The target is an integron gene cassette protein from Alphaproteobacteria.

Target sequence: MADYYTHFSCLLDVGAPEIAARAVDLYLHLQDEDQESAEPQWHGFDVSRINEPGRSLLWIHSEDSGDVENVVAFVLRCAEEFDLTGLWGFTYSHSCSRPRIDAFGGGAQVLDLGARKSIGWMDAAHWLQAALQGIDPDE

Starting nanobody, numbered sequentially along its chain: QVQLVESGGALVQPGGSLRLSCAASGFTHPKYRVRWYRQAPGKEREWVAGMFVRLGKTSYEDSVKGRFTISRDDARNTVYLQMNSLKPEDTAVYYCNVISQYSYWGQGTQVTVSS

This is the structural model for those sequences.
């Protein structure tokens, strides 16, 4: 039986160290709510601060495997809660414990934090499909 | 200055039991998640069990479910992994991970299951 993975490791700058502390508290609170939920959402990623005093960075990463959509949801929740602005994004990979056909790839997400929404994405499989069909995947 | 120290690893016969401890010092945050991982020689580190300390919810990897139990002693600021019905496949270095504002790791404790 093959294991499938989504991996990522990225940083989100929340602007101030006290906001970073509050953001981790929010993450832990959301995970507590998930423990009582029939439809948990706040899983598939870890959040902690960079272990350097005075930093405003959150380290967001997959553990064994990750969930890209849940990271997007969390970052957008932070943008709303802490009035974050600007563009932010991250990359991710897909892989498998065995050389399964079509199990390898990855992509990226771009968010407009001020608008509280995802504004762009790319995916290696979609890029390749377009190229093989004669469609320009980069334009 | 957070430090995590695992202890309780030993050589034990198949079918035996061990209780691992993860003692935390310098850590006072009331909300955190504790996880146990293990790493056998030549293999990647793998998750074994986890606990959300405030609510006490626990979860386990399928191969240890029913045999391993994670628990906590609030007075001692210590988390335990009770390991029963041990198998040779459980041989590994066991690591404690605590996640709160930061992610902390201990240095590990060796568990060896052989006859």
């Amino acid at each position: 039986m093959a294991d499938y993975y989504t991996h990522f490791s990225c940083l989100l700058d929340v602007g101030a160290p006290e906001i970073a502390a509050r953001a981790v508290d929010l993450y832990l609170h959301l995970q507590d709510e998930d423990q009582e939920s029939a439809e948990p959402q706040w899983h598939g990623f870890d959040v902690s601060r960079i272990n350097e005093p005075g930093r405003s960075l959150l380290w967001i990463h997959s553990e064994d495997s990750g969930d890209v959509e849940n990271v997007v949801a969390f970052v957008l929740r932070c943008a709303e809660e802490f009035d974050l602005t600007g563009l932010w994004g991250f990359t991710y990979s897909h892989s498998c414990s065995r050389p399964r056909i079509d199990a390898f790839g990855g992509g990226a997400q771009v968010l407009d934090l001020g608008a509280r929404k995802s504004i762009g994405w790319m995916d290696a499989a979609h890029w390749l499909q377009a190229a093989l069909q004669g469609i320009d995947p980069d334009e | 200055q957070v430090q995590l120290v695992e202890s309780g690893g030993a050589l034990v016969q198949p079918g035996g039991s061990l209780r691992l401890s993860c003692a935390a010092s310098g850590f006072t945050h009331p909300k955190y998640r504790v996880r146990w991982y293990r790493q056998a020689p030549g293999k990647e580190r793998e998750w074994v069990a986890g606990m959300f300390v405030r609510l006490g919810k626990t979860s386990y990897e399928d191969s240890v479910k029913g045999r391993f139990t994670i628990s906590r002693d609030d007075a001692r600021n210590t988390v335990y992994l009770q390991m029963n019905s041990l198998k040779p496949e459980d041989t590994a270095v066991y690591y404690c991970n605590v996640i709160s504002q930061y992610s902390y790791w201990g240095q590990g404790t060796q568990v060896t299951v052989s006859s």

All structures and outcomes here are computed predictions, and none has been tested at the bench.

The first mutant puts lysine in place of Phe52, a residue in the binder's CDR2 that rests against the target's Gln31 and Gln35. When this mutation is introduced into the starting design, our initial reference, predicted binding is weakened. The mutant has no reliable pose. The two glutamines lie one helical turn apart, and a flat ring probably covers them better than a flexible, charged chain can.

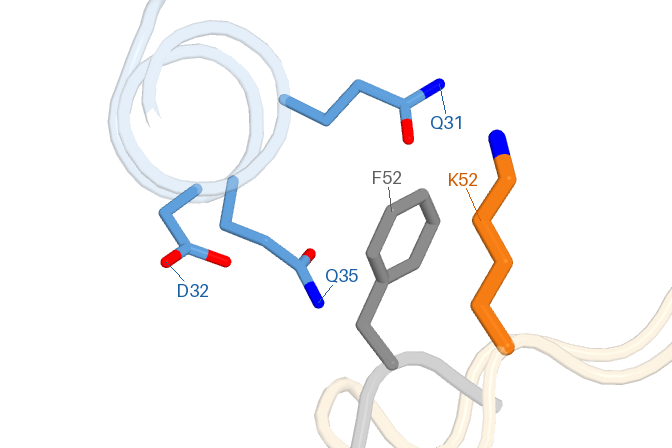
Lysine in place of the binder's Phe52, with the old side chain in gray, the new one in orange and the target's Gln31, Asp32 and Gln35 in blue. Each close-up shows one of several predicted models, with close polar atoms joined by dashes; a bond that most other predictions lack is treated as absent in the text.

The next mutant has leucine in place of the same Phe52 and alanine in place of Ser100, a CDR3 residue that grazes the target's Val24 and Leu28. Against the reference, the pair is predicted to make a poorer binder, and it is set aside. Its placement on the target is uncertain. Hydrophobicity alone may not be enough at position 52, although the alanine could also contribute.

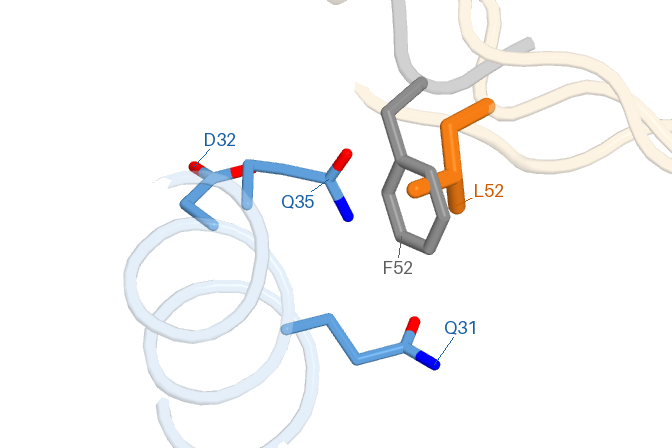
Leucine in place of Phe52, beside the target's Gln31, Asp32 and Gln35.

Now take glutamine in place of Lys57 with methionine in place of Ser100. Lys57, in CDR2, lies against the target's Gln35 and hydrogen-bonds to its backbone, while Ser100 has only its light contacts. Modelled binding moves sharply downward relative to the reference. No trustworthy pose emerges. Methionine may be too large for the space beside the target's helix, but its effect cannot be separated from the loss of the lysine.

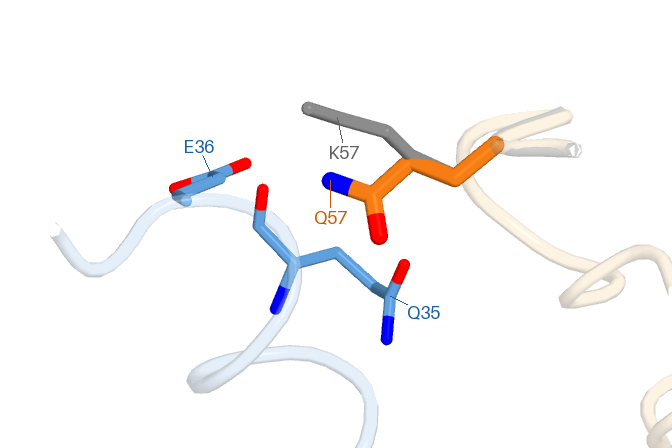
Glutamine in place of Lys57, overlaid on the reference pose near the target's Gln35 and Glu36.

Two changes are made to CDR3: lysine in place of Gln101 and tryptophan in place of Tyr102. Gln101 nestles among the target's Ala21, Val24 and Arg49, hydrogen-bonds to Asp25 and the backbone of Ala21, and pairs backbone to backbone with Arg49. Tyr102 lies along the target's Arg49, Ile50 and Asn51. The predicted outcome for binding is a large decline, and the new contacts cannot be read with confidence. Plausibly, lysine fails to reproduce the amide's hydrogen bonds and is repelled by Arg49, or the larger ring fits poorly.

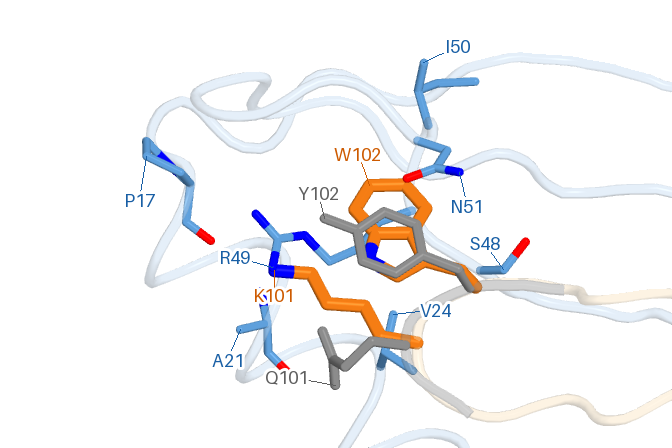
Lysine in place of Gln101 and tryptophan in place of Tyr102, overlaid on the reference pose with the target's Ala21, Val24, Arg49, Ile50 and Asn51.

In CDR1, consider lysine in place of Arg33, which only brushes the target's Gln31. The prediction: better binding. Lys33 lies against the target's Tyr27 and Gln31, hydrogen-bonds to both and forms a salt bridge with Asp46. The charge is unchanged, so the likely explanation is shape: a compact amino group seems to fit between the helix and the strand better than arginine's broad guanidinium. This mutant becomes the reference.

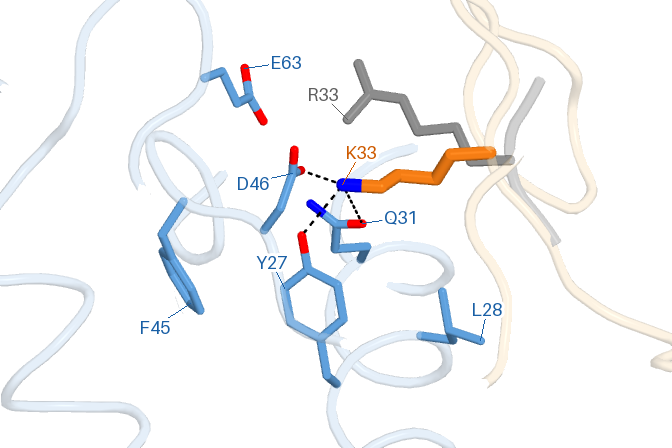
Lysine in place of Arg33, among the target's Tyr27, Gln31, Asp46 and Glu63.

Another mutant carries tyrosine in place of Lys31 and histidine in place of Arg54. Lys31, in CDR1, leans on the target's Leu28, while Arg54, in CDR2, lies against Asp32 and forms salt bridges with it and Glu36. With these mutations, the binder is expected to end up binding far worse. It settles into no dependable pose. Giving up positive charge beside an acidic helix is a possible cause, though the two positions need not matter equally.

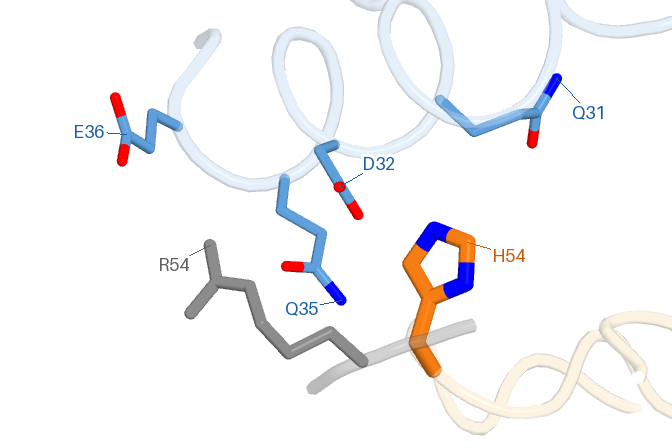
Histidine in place of Arg54, near the target's Gln31, Asp32, Gln35 and Glu36.

Next comes proline in place of Arg54 alone, again replacing the partner of the target's Asp32 and Glu36. When it is introduced into the reference, predicted binding is improved. Pro54 hardly reaches Asp32 and the salt bridges are gone, but the binder's Phe52 now presses against Asp32. Proline restricts the backbone and may hold CDR2 in a shape that seats the ring better. Salt bridges at a protein surface are often worth little, because water competes for both charges. Pro54 joins Lys33 in the reference.

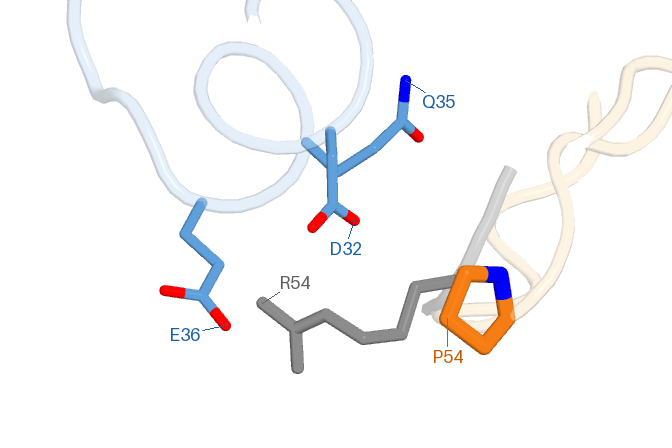
Proline in place of Arg54, beside the target's Asp32, Gln35 and Glu36.

The following mutation is arginine in place of Lys57, which at this stage simply rests on the target's Gln35. Against the reference, it is predicted to leave binding about the same. Arg57 keeps that contact and adds hydrogen bonds to the backbone of the target's Asp34, Gln35 and Ser37. These bring no clear benefit, perhaps because ordering a long side chain and stripping away its water costs as much as the bonds return. Lys57 stays.

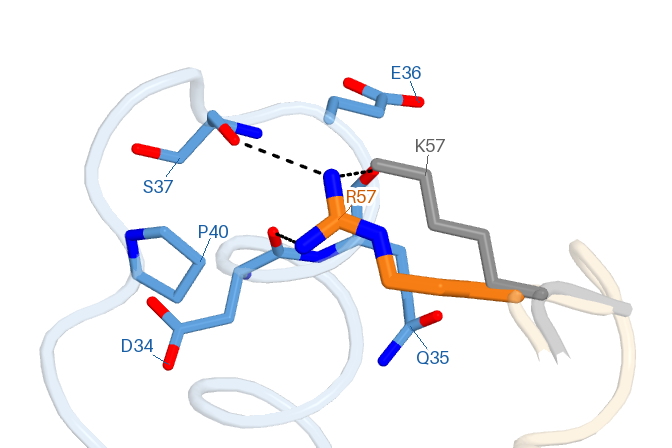
Arginine in place of Lys57, with the target's Asp34, Gln35, Glu36 and Ser37.

Tyrosine in place of Lys31 is now paired with arginine in place of Lys33. In the reference, Lys31 touches the target's Leu28 and Asp32 and forms a salt bridge with the latter, while Lys33 engages Tyr27, Gln31 and Asp46. Computed binding moves steeply downward. The pose shifts, Tyr31 finds no stable partner, and Arg33 holds Asp46 without the hydrogen bonds to the helix. The binder's Tyr32 picks up the target's Tyr27, Leu28 and Val47, but its Arg35 loses Glu63 and its Phe52 loses Asp32 and Gln35. Both mutants containing Tyr31 fare badly, which suggests that Lys31 matters, though this one also undoes an earlier gain.

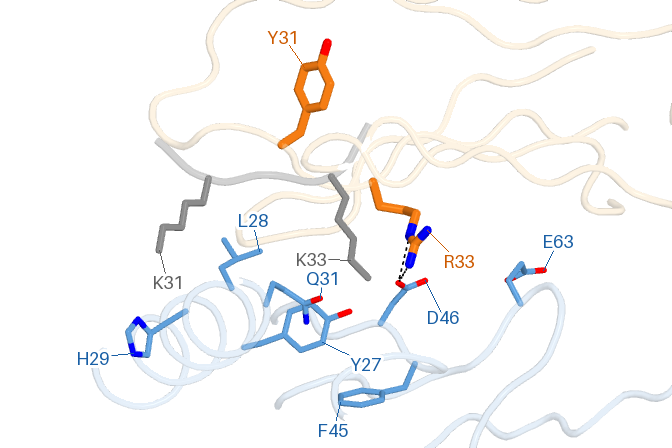
Tyrosine in place of Lys31 and arginine in place of Lys33, near the target's Tyr27, Leu28, Gln31, Asp46 and Glu63.

CDR3 receives proline in place of Gln101 and valine in place of Tyr102, the residues that together reach from the target's Ala21 and Asp25 across to Arg49, Ile50 and Asn51. The outcome is a large decline in predicted binding, with no convincing pose. Proline has neither a side-chain amide nor a backbone NH, and valine covers much less surface than tyrosine, so either could undo this patch.

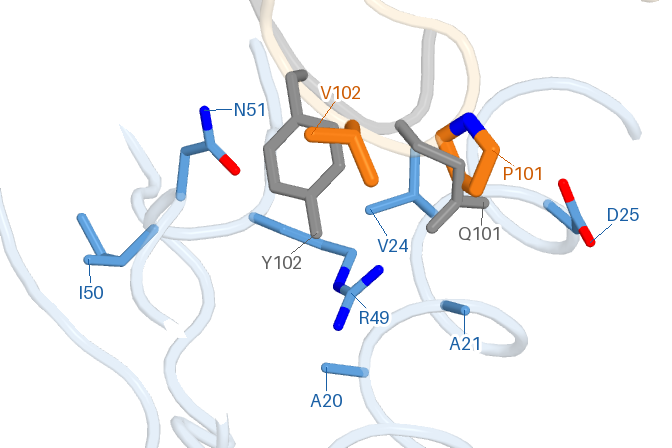
Proline in place of Gln101 and valine in place of Tyr102, with the target's Ala21, Val24, Asp25, Arg49, Ile50 and Asn51.

Consider serine in place of Leu55 together with leucine in place of Ile99. Leu55, in CDR2, sits against the target's Gln35, and Ile99, in CDR3, skims the strand residues Asp46, Val47 and Ser48. The prediction: better binding. Ser55 still meets Gln35, and Leu99 fits against Asp46. The binder's Lys33 sits less closely on Tyr27 and Gln31 but keeps its hydrogen bonds to them. Leucine branches farther from the backbone and may reach the strand more easily, while serine may suit its polar surroundings. Either could explain the gain, and both enter the reference.

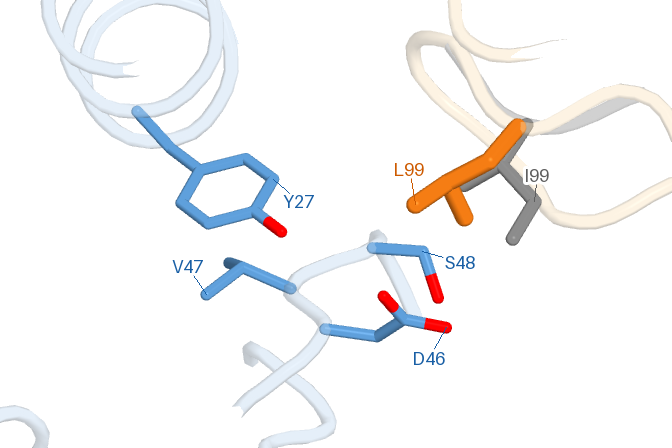
Leucine in place of Ile99, beside the target's Tyr27, Asp46, Val47 and Ser48.

In CDR1, lysine in place of His29 comes with serine in place of Lys33. His29 hydrogen-bonds to the target's Asp25, and Lys33, besides bonding to Tyr27 and Gln31, now forms salt bridges with both Asp46 and Glu63. As for this pair, the binder is predicted to end up binding far worse. Its position is too uncertain to show new contacts. A short, neutral serine is unlikely to do the work of Lys33, though the mutation at position 29 may share the blame.

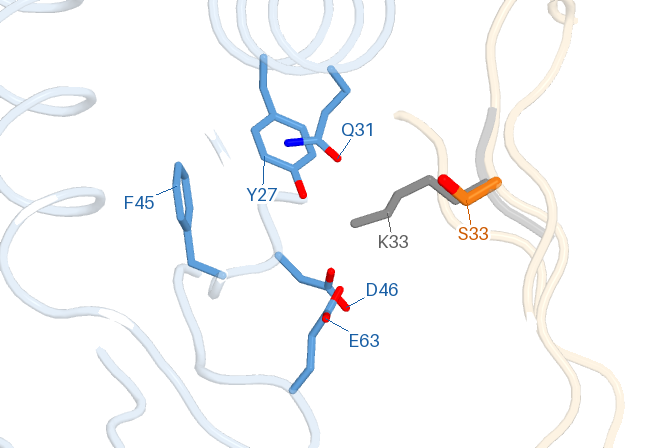
Serine in place of Lys33, overlaid on the reference pose among the target's Tyr27, Gln31, Asp46 and Glu63.

Another mutant has asparagine in place of that same Lys33 and leucine in place of Phe52, whose ring covers the target's Gln31, Asp32 and Gln35. When these are introduced into the reference, modelled binding is greatly weakened. No pose can be trusted. The likely costs are the missing charge beside Asp46 and Glu63 and the missing ring on the helix, in unknown proportions.

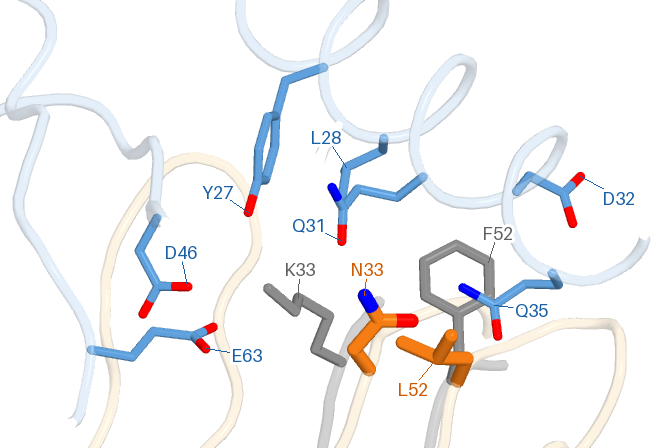
Asparagine in place of Lys33 and leucine in place of Phe52, overlaid on the reference pose with the target's Tyr27, Gln31, Asp32, Gln35, Asp46 and Glu63.

Next, aspartate in place of Arg35 accompanies tryptophan in place of Tyr102. The binder's Arg35 forms salt bridges with the target's Asp46 and Glu63, and Tyr102 still lies along Arg49, Ile50 and Asn51. Against the reference, the pair is predicted to make a much poorer binder. It lacks a well-defined pose. A carboxylate facing acidic residues should be repelled, and tryptophan also remains suspect, although it is never tested alone.

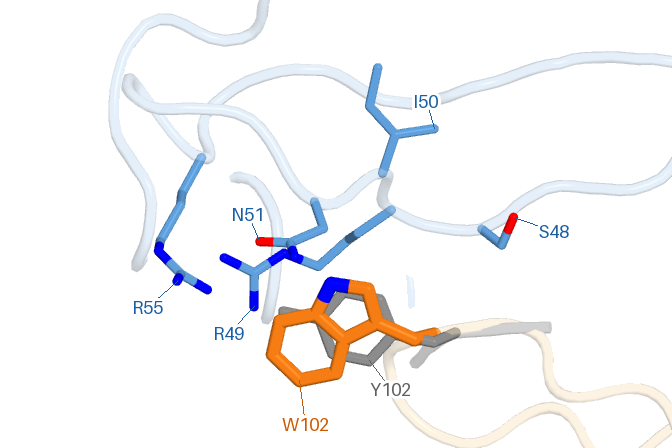
Tryptophan in place of Tyr102, near the target's Ser48, Arg49, Ile50 and Asn51.

Now take alanine in place of Ser100 with asparagine in place of Ser103, both in CDR3. Ser100 lightly touches the target's Val24, Leu28, Val47 and Ser48, and Ser103 just reaches Ser48. Relative to the reference, predicted binding moves upward. Ala100 keeps the same faint contacts, while Asn103 settles against the target's Trp59. That new contact may be responsible, or a methyl group may suit the largely nonpolar surroundings of position 100. Both mutations are kept. Alanine's presence here also suggests that Leu52 causes the decline when those two are paired.

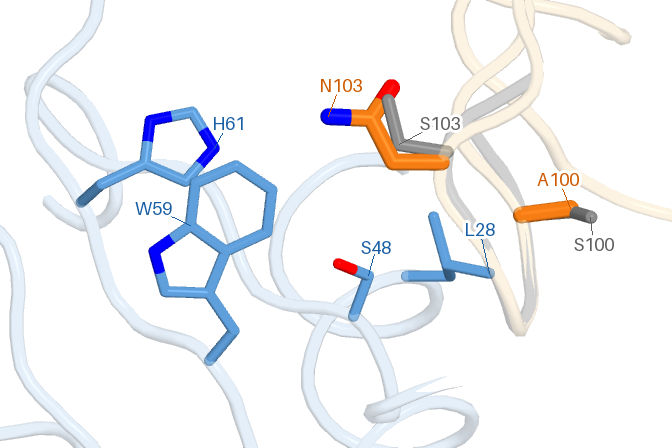
Alanine in place of Ser100 and asparagine in place of Ser103, with the target's Leu28, Ser48, Trp59 and His61.

This mutant is the best design overall. It carries Lys33, Pro54, Ser55, Leu99, Ala100 and Asn103, has a confidently modelled interface, and is predicted to bind far better than the starting nanobody.

Final sequence: QVQLVESGGALVQPGGSLRLSCAASGFTHPKYKVRWYRQAPGKEREWVAGMFVPSGKTSYEDSVKGRFTISRDDARNTVYLQMNSLKPEDTAVYYCNVLAQYNYWGQGTQVTVSS

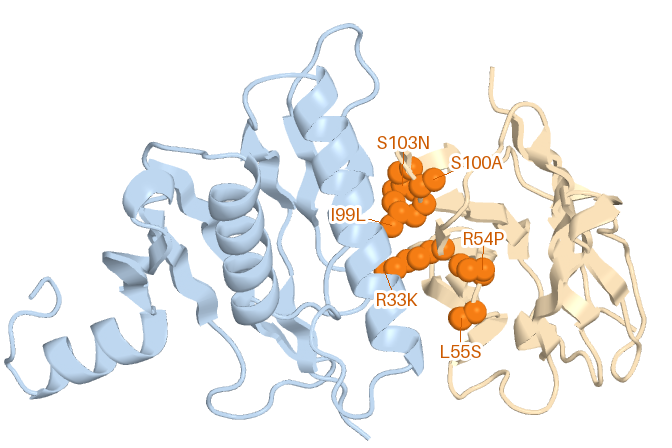
The whole final complex, with the target in pale blue, the binder in pale orange and the side chains that differ from the start as orange spheres.

The predictions favor a binder that brings positive charge to the target's Asp46 and Glu63, using lysine at position 33 and arginine at 35. The preference for lysine over arginine at 33 is especially clear, because a single mutation shows it. Along the target's helix, they favor Phe52 spread over Leu28, Gln31, Asp32 and Gln35, with Lys31 paired to Asp32. Elsewhere in CDR2, proline does better than arginine at 54, a small polar residue is acceptable at 55, and lysine and arginine serve about equally at 57.

In CDR3, the favored arrangement keeps the hydrogen-bonding amide of Gln101 by the target's Ala21 and Asp25, and the ring of Tyr102 along Arg49 to Asn51. Leucine at 99, a small residue at 100 and asparagine at 103, facing the target's Trp59, complete it, though each is supported only by paired mutations.

The predictions argue against losing the ring at 52 or the lysine at 33. With less certainty about each individual mutation, they also disfavor tyrosine at 31, an acid at 35, a bulky residue at 100, and replacement of Gln101 and Tyr102.